# Antibody Fv substitutions against a methyltransferase PUA domain

The target was the PUA domain of ribosomal RNA large subunit methyltransferase I from Pseudoalteromonas translucida.

Target sequence: TSAVYLQAGRDKSLKRKHPWLFSKAIKKIKGKPGLGDTVTIHDSEGKFLATAAYSPHSQIRARVWSFDEKEVIDQHFF

Starting Fv, numbered sequentially along each chain: VH: QVQLQESGPGLVKPSQTLSLTCSFSGFIFNDDEILLGWIRQPSGKGLEWLAYITPSDGKNYNPSLKSRLTISKDTSKNQVSLKITSVTAADTAVYFCARWDYRGILYWGQGTLVTVSS VL: DIQMTQSTSSLSASVGDRVTITCRASQRIHKHLAWYQQKPGKAVKLLIYYASSLQSGVPSRFSGSGSGTDYTLTISSLQQEDFATYFCQQLMEEPFTFGQGTKLEIK

Backbone model:
């Protein structure tokens, strides 16, 4: 699963459970996620924040569908 | 308080360019989690999202109209504008300026009717 | 593109009734859904966001529920002022498509 890492201090919205991640908050991306691919989102220290759907050409680069780390594993069975 | 007000031509002839302006007040458009943009509603029909713009000039367009749409802003005038080229009768609608975020569209303008007459 | 379907275009009900309006997405939208109220001559009003959260200033008789592809708006005790057209909108991906609308007429 591809991973997205946020710039320092740009994790406050996700910690408040606001489910949109904007492209300007992203520091780096590991992998080459395409449209609709699942990504994990991590703060600048690498701590998990959310699982989301990725949109490479949108200003809203990822849309969260789970804030629960354990749901990442279970999503593959549905 | 947040206000959005559309202005437009009222009547446009087929094949011409439709130009709309939204004047906004009550906020500074500098929060990159806030979107401004345009929604339209043909008479008796549903709502259609057209485009949005961000403070950093990021843009996204409805792909069904993308080649005909241009969204822009003038931050010094607190304005966002939309142009639709090559209009037809299908572009007759009420056009709404809108401000939204992850919740959806919290603030809508009153709408301005544009009629494309053949 | 994600298509949003409101299968009921028009609904008649009486003051005091419980009313349910449904909205179906063509693919999972993970609660990225808003409900709006539109009345003639008035600005469109956001009612419910993220499928079930009540927007500030909206009466508590309005509620939203749903997950996956199926979502509902409920008015628990219909009031005279609730005569309006109701739209859902998905906010999962652009284009941010709307349902066709459900016009609620009060008898």
């Amino acid at each position: 699963t591809s991973a997205v890492y946020l710039q320092a201090g740009r994790d406050k919205s996700l910690k408040r459970k606001h489910p949109w991640l904007f492209s300007k908050a992203i520091k780096k991306i590991k992998g080459k996620p395409g449209l609709g691919d699942t990504v994990t989102i991590h703060d600048s220290e690498g701590k998990f924040l959310a699982t989301a759907a990725y949109s490479p050409h949108s200003q809203i680069r990822a849309r969260v569908w789970s804030f629960d780390e354990k749901e990442v594993i279970d999503q593959h069975f549905f | 308080q947040v206000q959005l007000q559309e202005s437009g031509p009222g009547l446009v002839k087929p094949s011409q360019t439709l130009s709309l302006t939204c004047s906004f007040s009550g906020f500074i458009f500098n929060d990159d989690e806030i979107l401004l943009g345009w929604i339209r509603q043909p008479s008796g029909k549903g709502l259609e999202w057209l485009a949005y713009i961000t403070p950093s000039d990021g843009k996204n367009y409805n792909p069904s109209l993308k080649s005909r749409l241009t969204i822009s802003k003038d931050t010094s005038k607190n304005q966002v504008s939309l142009k639709i080229t090559s209009v037809t009768a299908a572009d007759t609608a009420v056009y709404f300026c809108a401000r939204w975020d992850y919740r959806g569209i919290l603030y809508w303008g009153q709408g301005t009717l544009v009629t494309v007459s053949s | 593109d994600i298509q949003m379907t409101q299968s009921t275009s028009s609904l008649s009900a009486s003051v005091g009734d419980r009313v349910t309006i449904t909205c179906r997405a063509s693919q999972r939208i993970h609660k990225h859904l808003a409900w709006y109220q539109q009345k003639p001559g008035k600005a469109v009003k956001l009612l419910i966001y993220y499928a079930s959260s009540l927007q500030s200033g909206v009466p508590s008789r309005f509620s939203g529920s749903g997950s996956g592809t199926d979502y509902t708006l409920t008015i628990s005790s219909l009031q005279q002022e609730d005569f309006a057209t109701y739209f859902c909108q998905q906010l999962m991906e652009e284009p941010f498509t709307f349902g066709q609308g459900t016009k609620l007429e009060i008898k």

All structures and binding outcomes here were computed, not measured in experiments.

## Heavy G58Q, heavy N60Y and light Y50M

Heavy G58Q and N60Y with light Y50M came out behind the starting sequence in the prediction. Heavy Gln58 settled against target Gln59, but heavy Tyr60 found no stable partner, and light Met50 only grazed target Pro19, where tyrosine had packed.

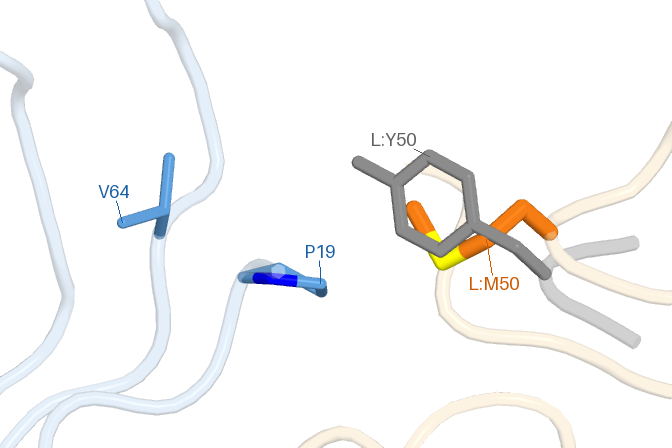
Light Y50M, with the old side chain gray, the new one orange, and target Pro19 and Val64 blue. These views use one predicted model apiece and draw its polar contacts as dashes; a bond that most other predictions lack is treated as absent in the text.

## Heavy D101M, heavy Y102L and light H30I

Combining heavy D101M and Y102L with light H30I was far inferior by the score. Heavy Leu102 lost the tyrosine's contact with target His18, light position 30 moved from target Trp65 to Gly36, and the pose shifted. The removed rings may have helped seat the antibody.

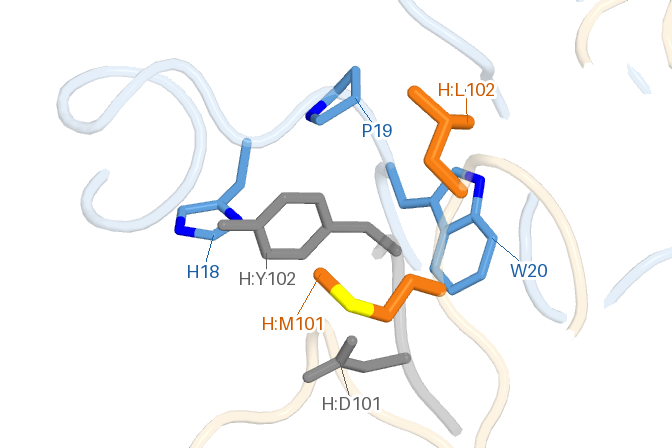
Heavy Y102L and D101M with target His18, Pro19 and Trp20.

## Heavy I28L, heavy N30T and light E93N

Heavy I28L and N30T plus light E93N left the prediction about level and were not kept. Neither heavy position engaged the target. Light Asn93 gained hydrogen bonds to target Ser55 and Arg63, without evident net benefit.

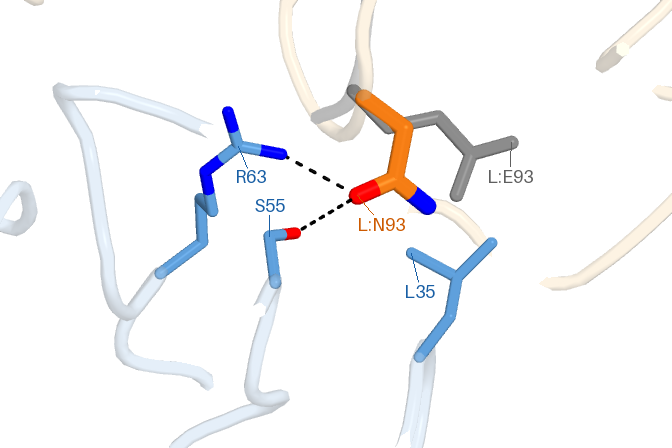
Light E93N with target Leu35, Ser55 and Arg63.

## Heavy E33N, S56Q and Y102W

The heavy E33N, S56Q and Y102W variant roughly tied the parent sequence by the score and was set aside. Heavy Trp102 preserved the contacts with target His18, Pro19 and Trp20, while heavy Asn33 lost glutamate's hydrogen bond to target Ser13.

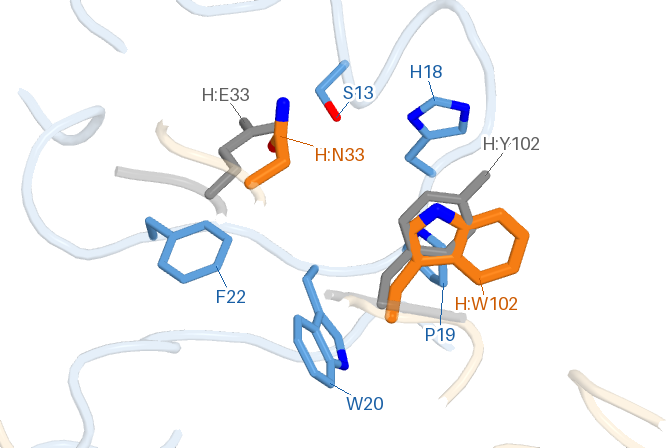
Heavy Y102W and E33N with target Ser13, His18, Pro19, Trp20 and Phe22.

## Heavy Y102W and light E93Q

Heavy Y102W with light E93Q came out ahead in the prediction and became the parent sequence. Tryptophan met the same target residues as tyrosine, perhaps covering them more fully, while light Gln93 only brushed target Leu35 and Arg63. Neither substitution could be credited alone.

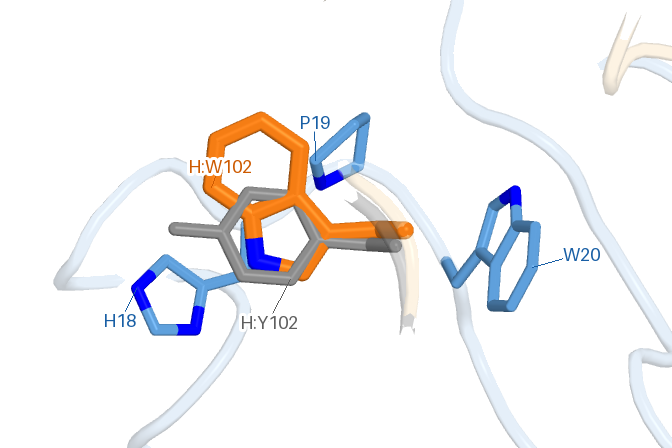
Heavy Y102W with target His18, Pro19 and Trp20.

## Heavy K59L and W102F

With heavy K59L and W102F, the Fv was less likely to bind, by the model. Phenylalanine kept tryptophan's partners but offered a smaller surface. Heavy Tyr52 also lost its packing against target Gln59 and Ile60, which may have contributed.

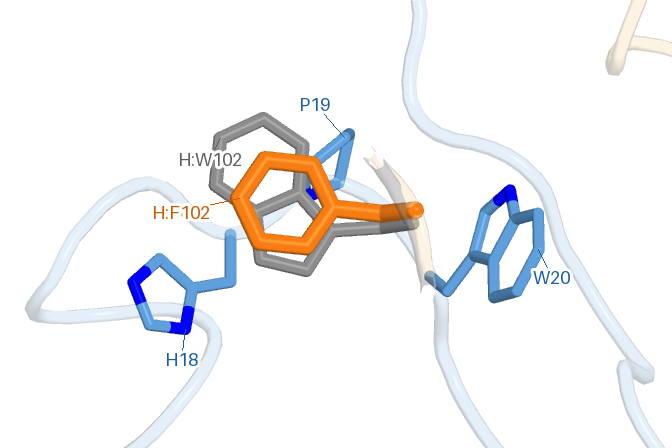
Heavy W102F with target His18, Pro19 and Trp20.

## Light Y50K and M92Y

Light Y50K and M92Y together were inferior by the score. Light Lys50 still lay against target Pro19, and light Tyr92 added target Ala53 and Trp65, although light His32 lost its packing against target Arg63. These contacts did not clearly explain the decline.

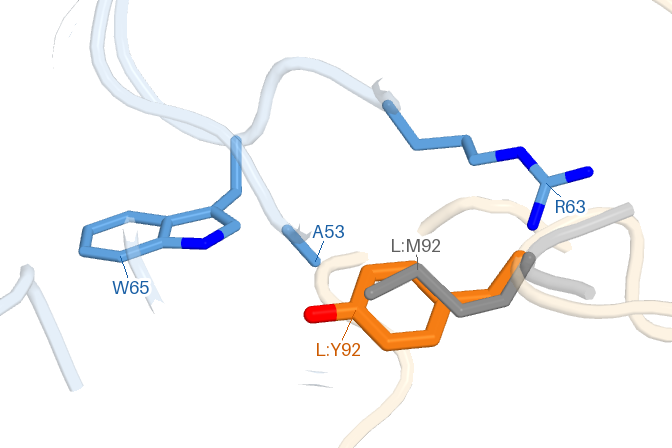
Light M92Y with target Ala53, Arg63 and Trp65.

## Heavy S56D

Heavy S56D came out slightly ahead in the prediction and was carried forward. Serine had simply rested against target Lys24, whereas aspartate formed a salt bridge with it. Charge complementarity probably supplied the small gain.

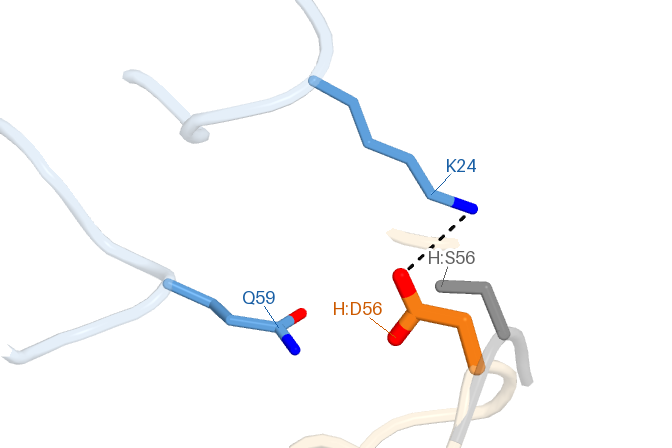
Heavy S56D with target Lys24 and Gln59.

## Heavy L35F

By the model, heavy L35F made binding less likely. Leucine had contacted target Trp20, and phenylalanine also reached Phe22 and Ile60. However, hydrogen bonds from heavy Tyr52 to target Ser58 and from the light Leu91 backbone to target Trp20 disappeared, suggesting that the added bulk disturbed its neighbours.

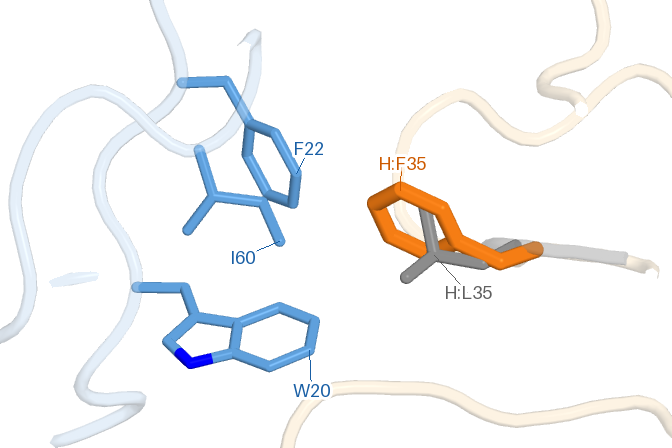
Heavy L35F with target Trp20, Phe22 and Ile60.

## Light E94Y

Light E94Y fell far behind in the prediction. Glutamate had made a salt bridge with target Arg63 and a hydrogen bond to target Ser58; tyrosine made neither. As the only substitution, it pointed to an important role for the carboxylate.

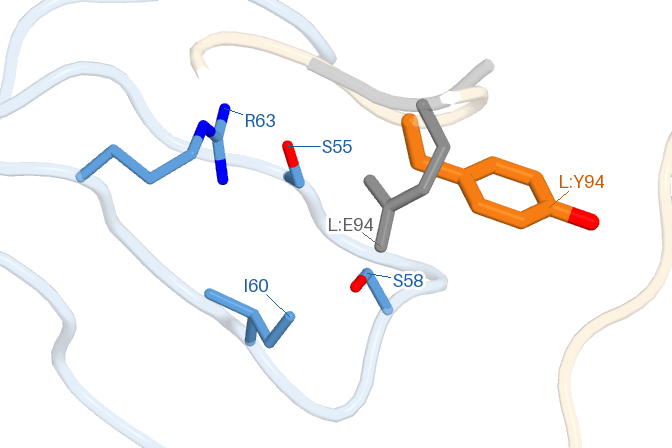
Light E94Y with target Ser55, Ser58, Ile60 and Arg63.

## Light F96S

Light F96S was about even by the score and was not adopted. Serine gave up phenylalanine's contact with target Trp20. New contacts, including heavy Leu35 with target Phe22 and heavy Tyr52 with target Gln59, may have compensated.

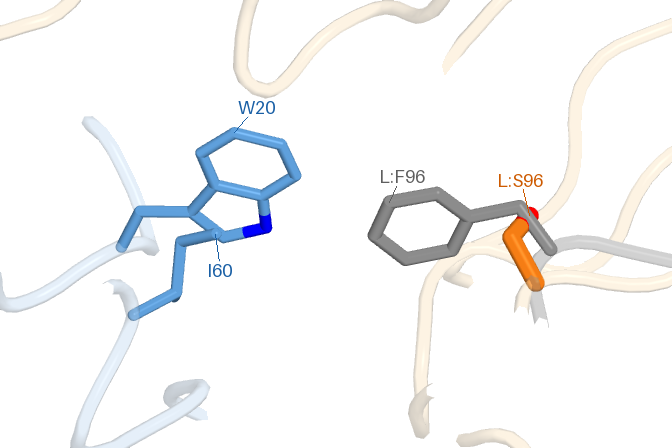
Light F96S with target Trp20 and Ile60.

## Heavy T54L, heavy N60Q and light F96W

Heavy T54L and N60Q with light F96W proved superior by the score and became the parent sequence. Heavy Leu54 traded a hydrogen bond to target Gln59 for packing against it and Phe22. Heavy Gln60, longer than asparagine, hydrogen-bonded to the target backbone at His57 and Gln59. Light Trp96 kept target Trp20 and added Ile60. Any of the three could have helped.

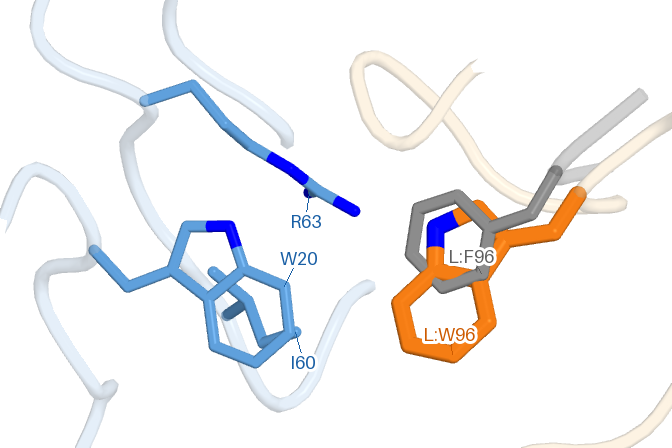
Light F96W with target Trp20, Ile60 and Arg63.

## Heavy W102H and light Q93W

The heavy W102H and light Q93W variant was less likely to bind, by the model. Light Trp93 spread beyond target Leu35 to Gly36 and Ala53 through Ser55, and heavy His102 kept tryptophan's partners. Its smaller ring, or the lost salt bridge between heavy Glu33 and target Arg16, may have outweighed the extra packing.

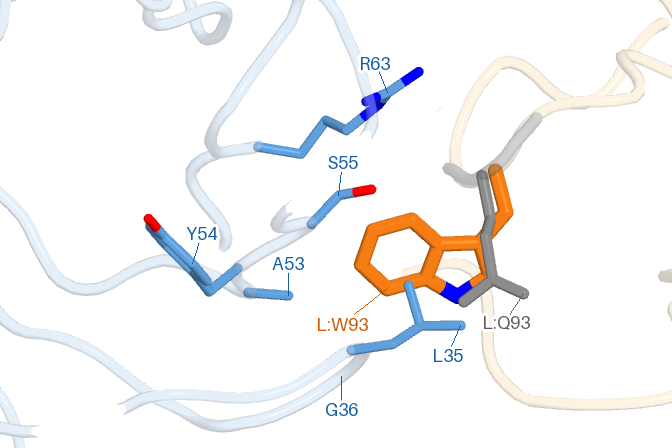
Light Q93W with target Leu35, Gly36, Ala53, Tyr54, Ser55 and Arg63.

## Heavy Y52V and light H30W

Heavy Y52V with light H30W made little difference to the prediction, so the parent sequence stood. Valine lost tyrosine's contacts with target Gln59 and Ile60, while light Trp30 retained target Trp65 and added Gln75. Losses and gains possibly cancelled.

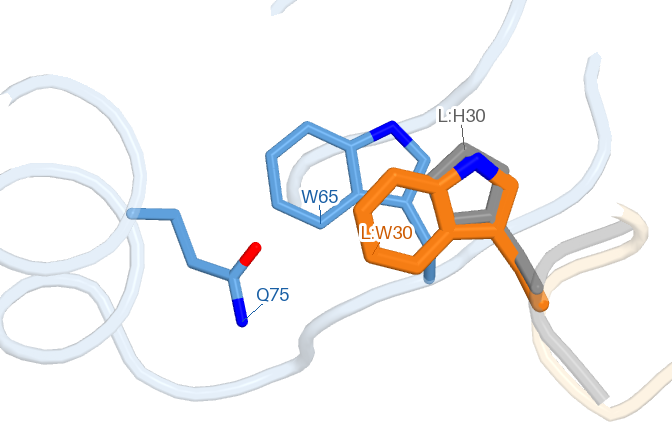
Light H30W with target Trp65 and Gln75.

## Heavy W102H and light H32F

Pairing heavy W102H with light H32F was far inferior by the score. Heavy position 102 lost target His18. Light Phe32 gained target Trp65 but lost Pro19 and, lacking histidine's ring nitrogens, the hydrogen bond to the target Val64 backbone. The steeper drop than in the other W102H variant suggested that light His32 mattered.

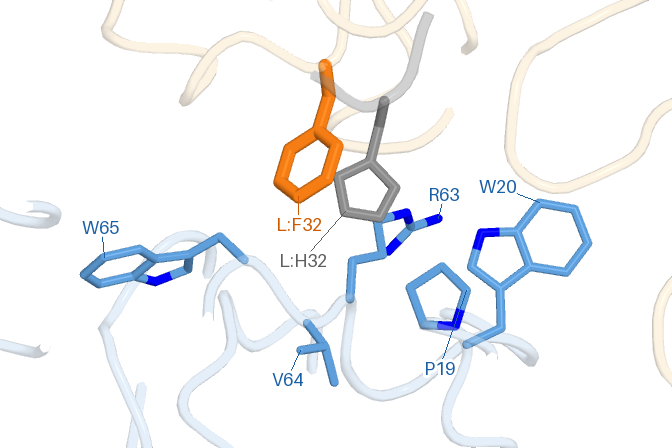
Light H32F with target Pro19, Trp20, Arg63, Val64 and Trp65.

## The final sequence and what the predictions favored

The best design carried heavy T54L, S56D, N60Q and Y102W with light E93Q and F96W. It came out far ahead of the start in the prediction, with a confidently modelled interface.

Final Fv: VH: QVQLQESGPGLVKPSQTLSLTCSFSGFIFNDDEILLGWIRQPSGKGLEWLAYILPDDGKQYNPSLKSRLTISKDTSKNQVSLKITSVTAADTAVYFCARWDWRGILYWGQGTLVTVSS VL: DIQMTQSTSSLSASVGDRVTITCRASQRIHKHLAWYQQKPGKAVKLLIYYASSLQSGVPSRFSGSGSGTDYTLTISSLQQEDFATYFCQQLMQEPWTFGQGTKLEIK

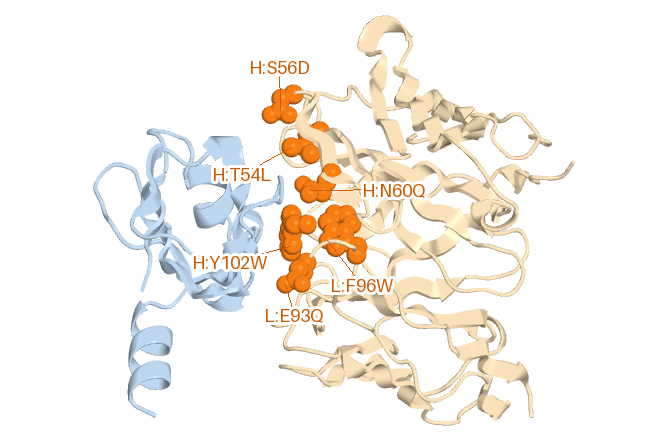
The final complex, with the target pale blue, the binder pale orange and side chains that differ from the start as orange spheres.

The predictions favored broad aromatic cover around target Trp20, with tryptophans at heavy 102 and light 96, although neither was introduced alone. Leucines at heavy 35 and 54 met neighbouring target Phe22. Acidic side chains suited the target's basic residues: light Glu94 at Arg63 most clearly, heavy Asp56 at Lys24 modestly, and possibly heavy Glu33 at Arg16. Polar side chains at light 32 and heavy 60 bonded to the target backbone.

The predictions argued against tyrosine at light 94, phenylalanine at heavy 35 and, with less direct evidence, side chains smaller than tyrosine at heavy 102 or loss of the light His32 hydrogen bond. Extra contacts alone did not reliably improve predicted binding.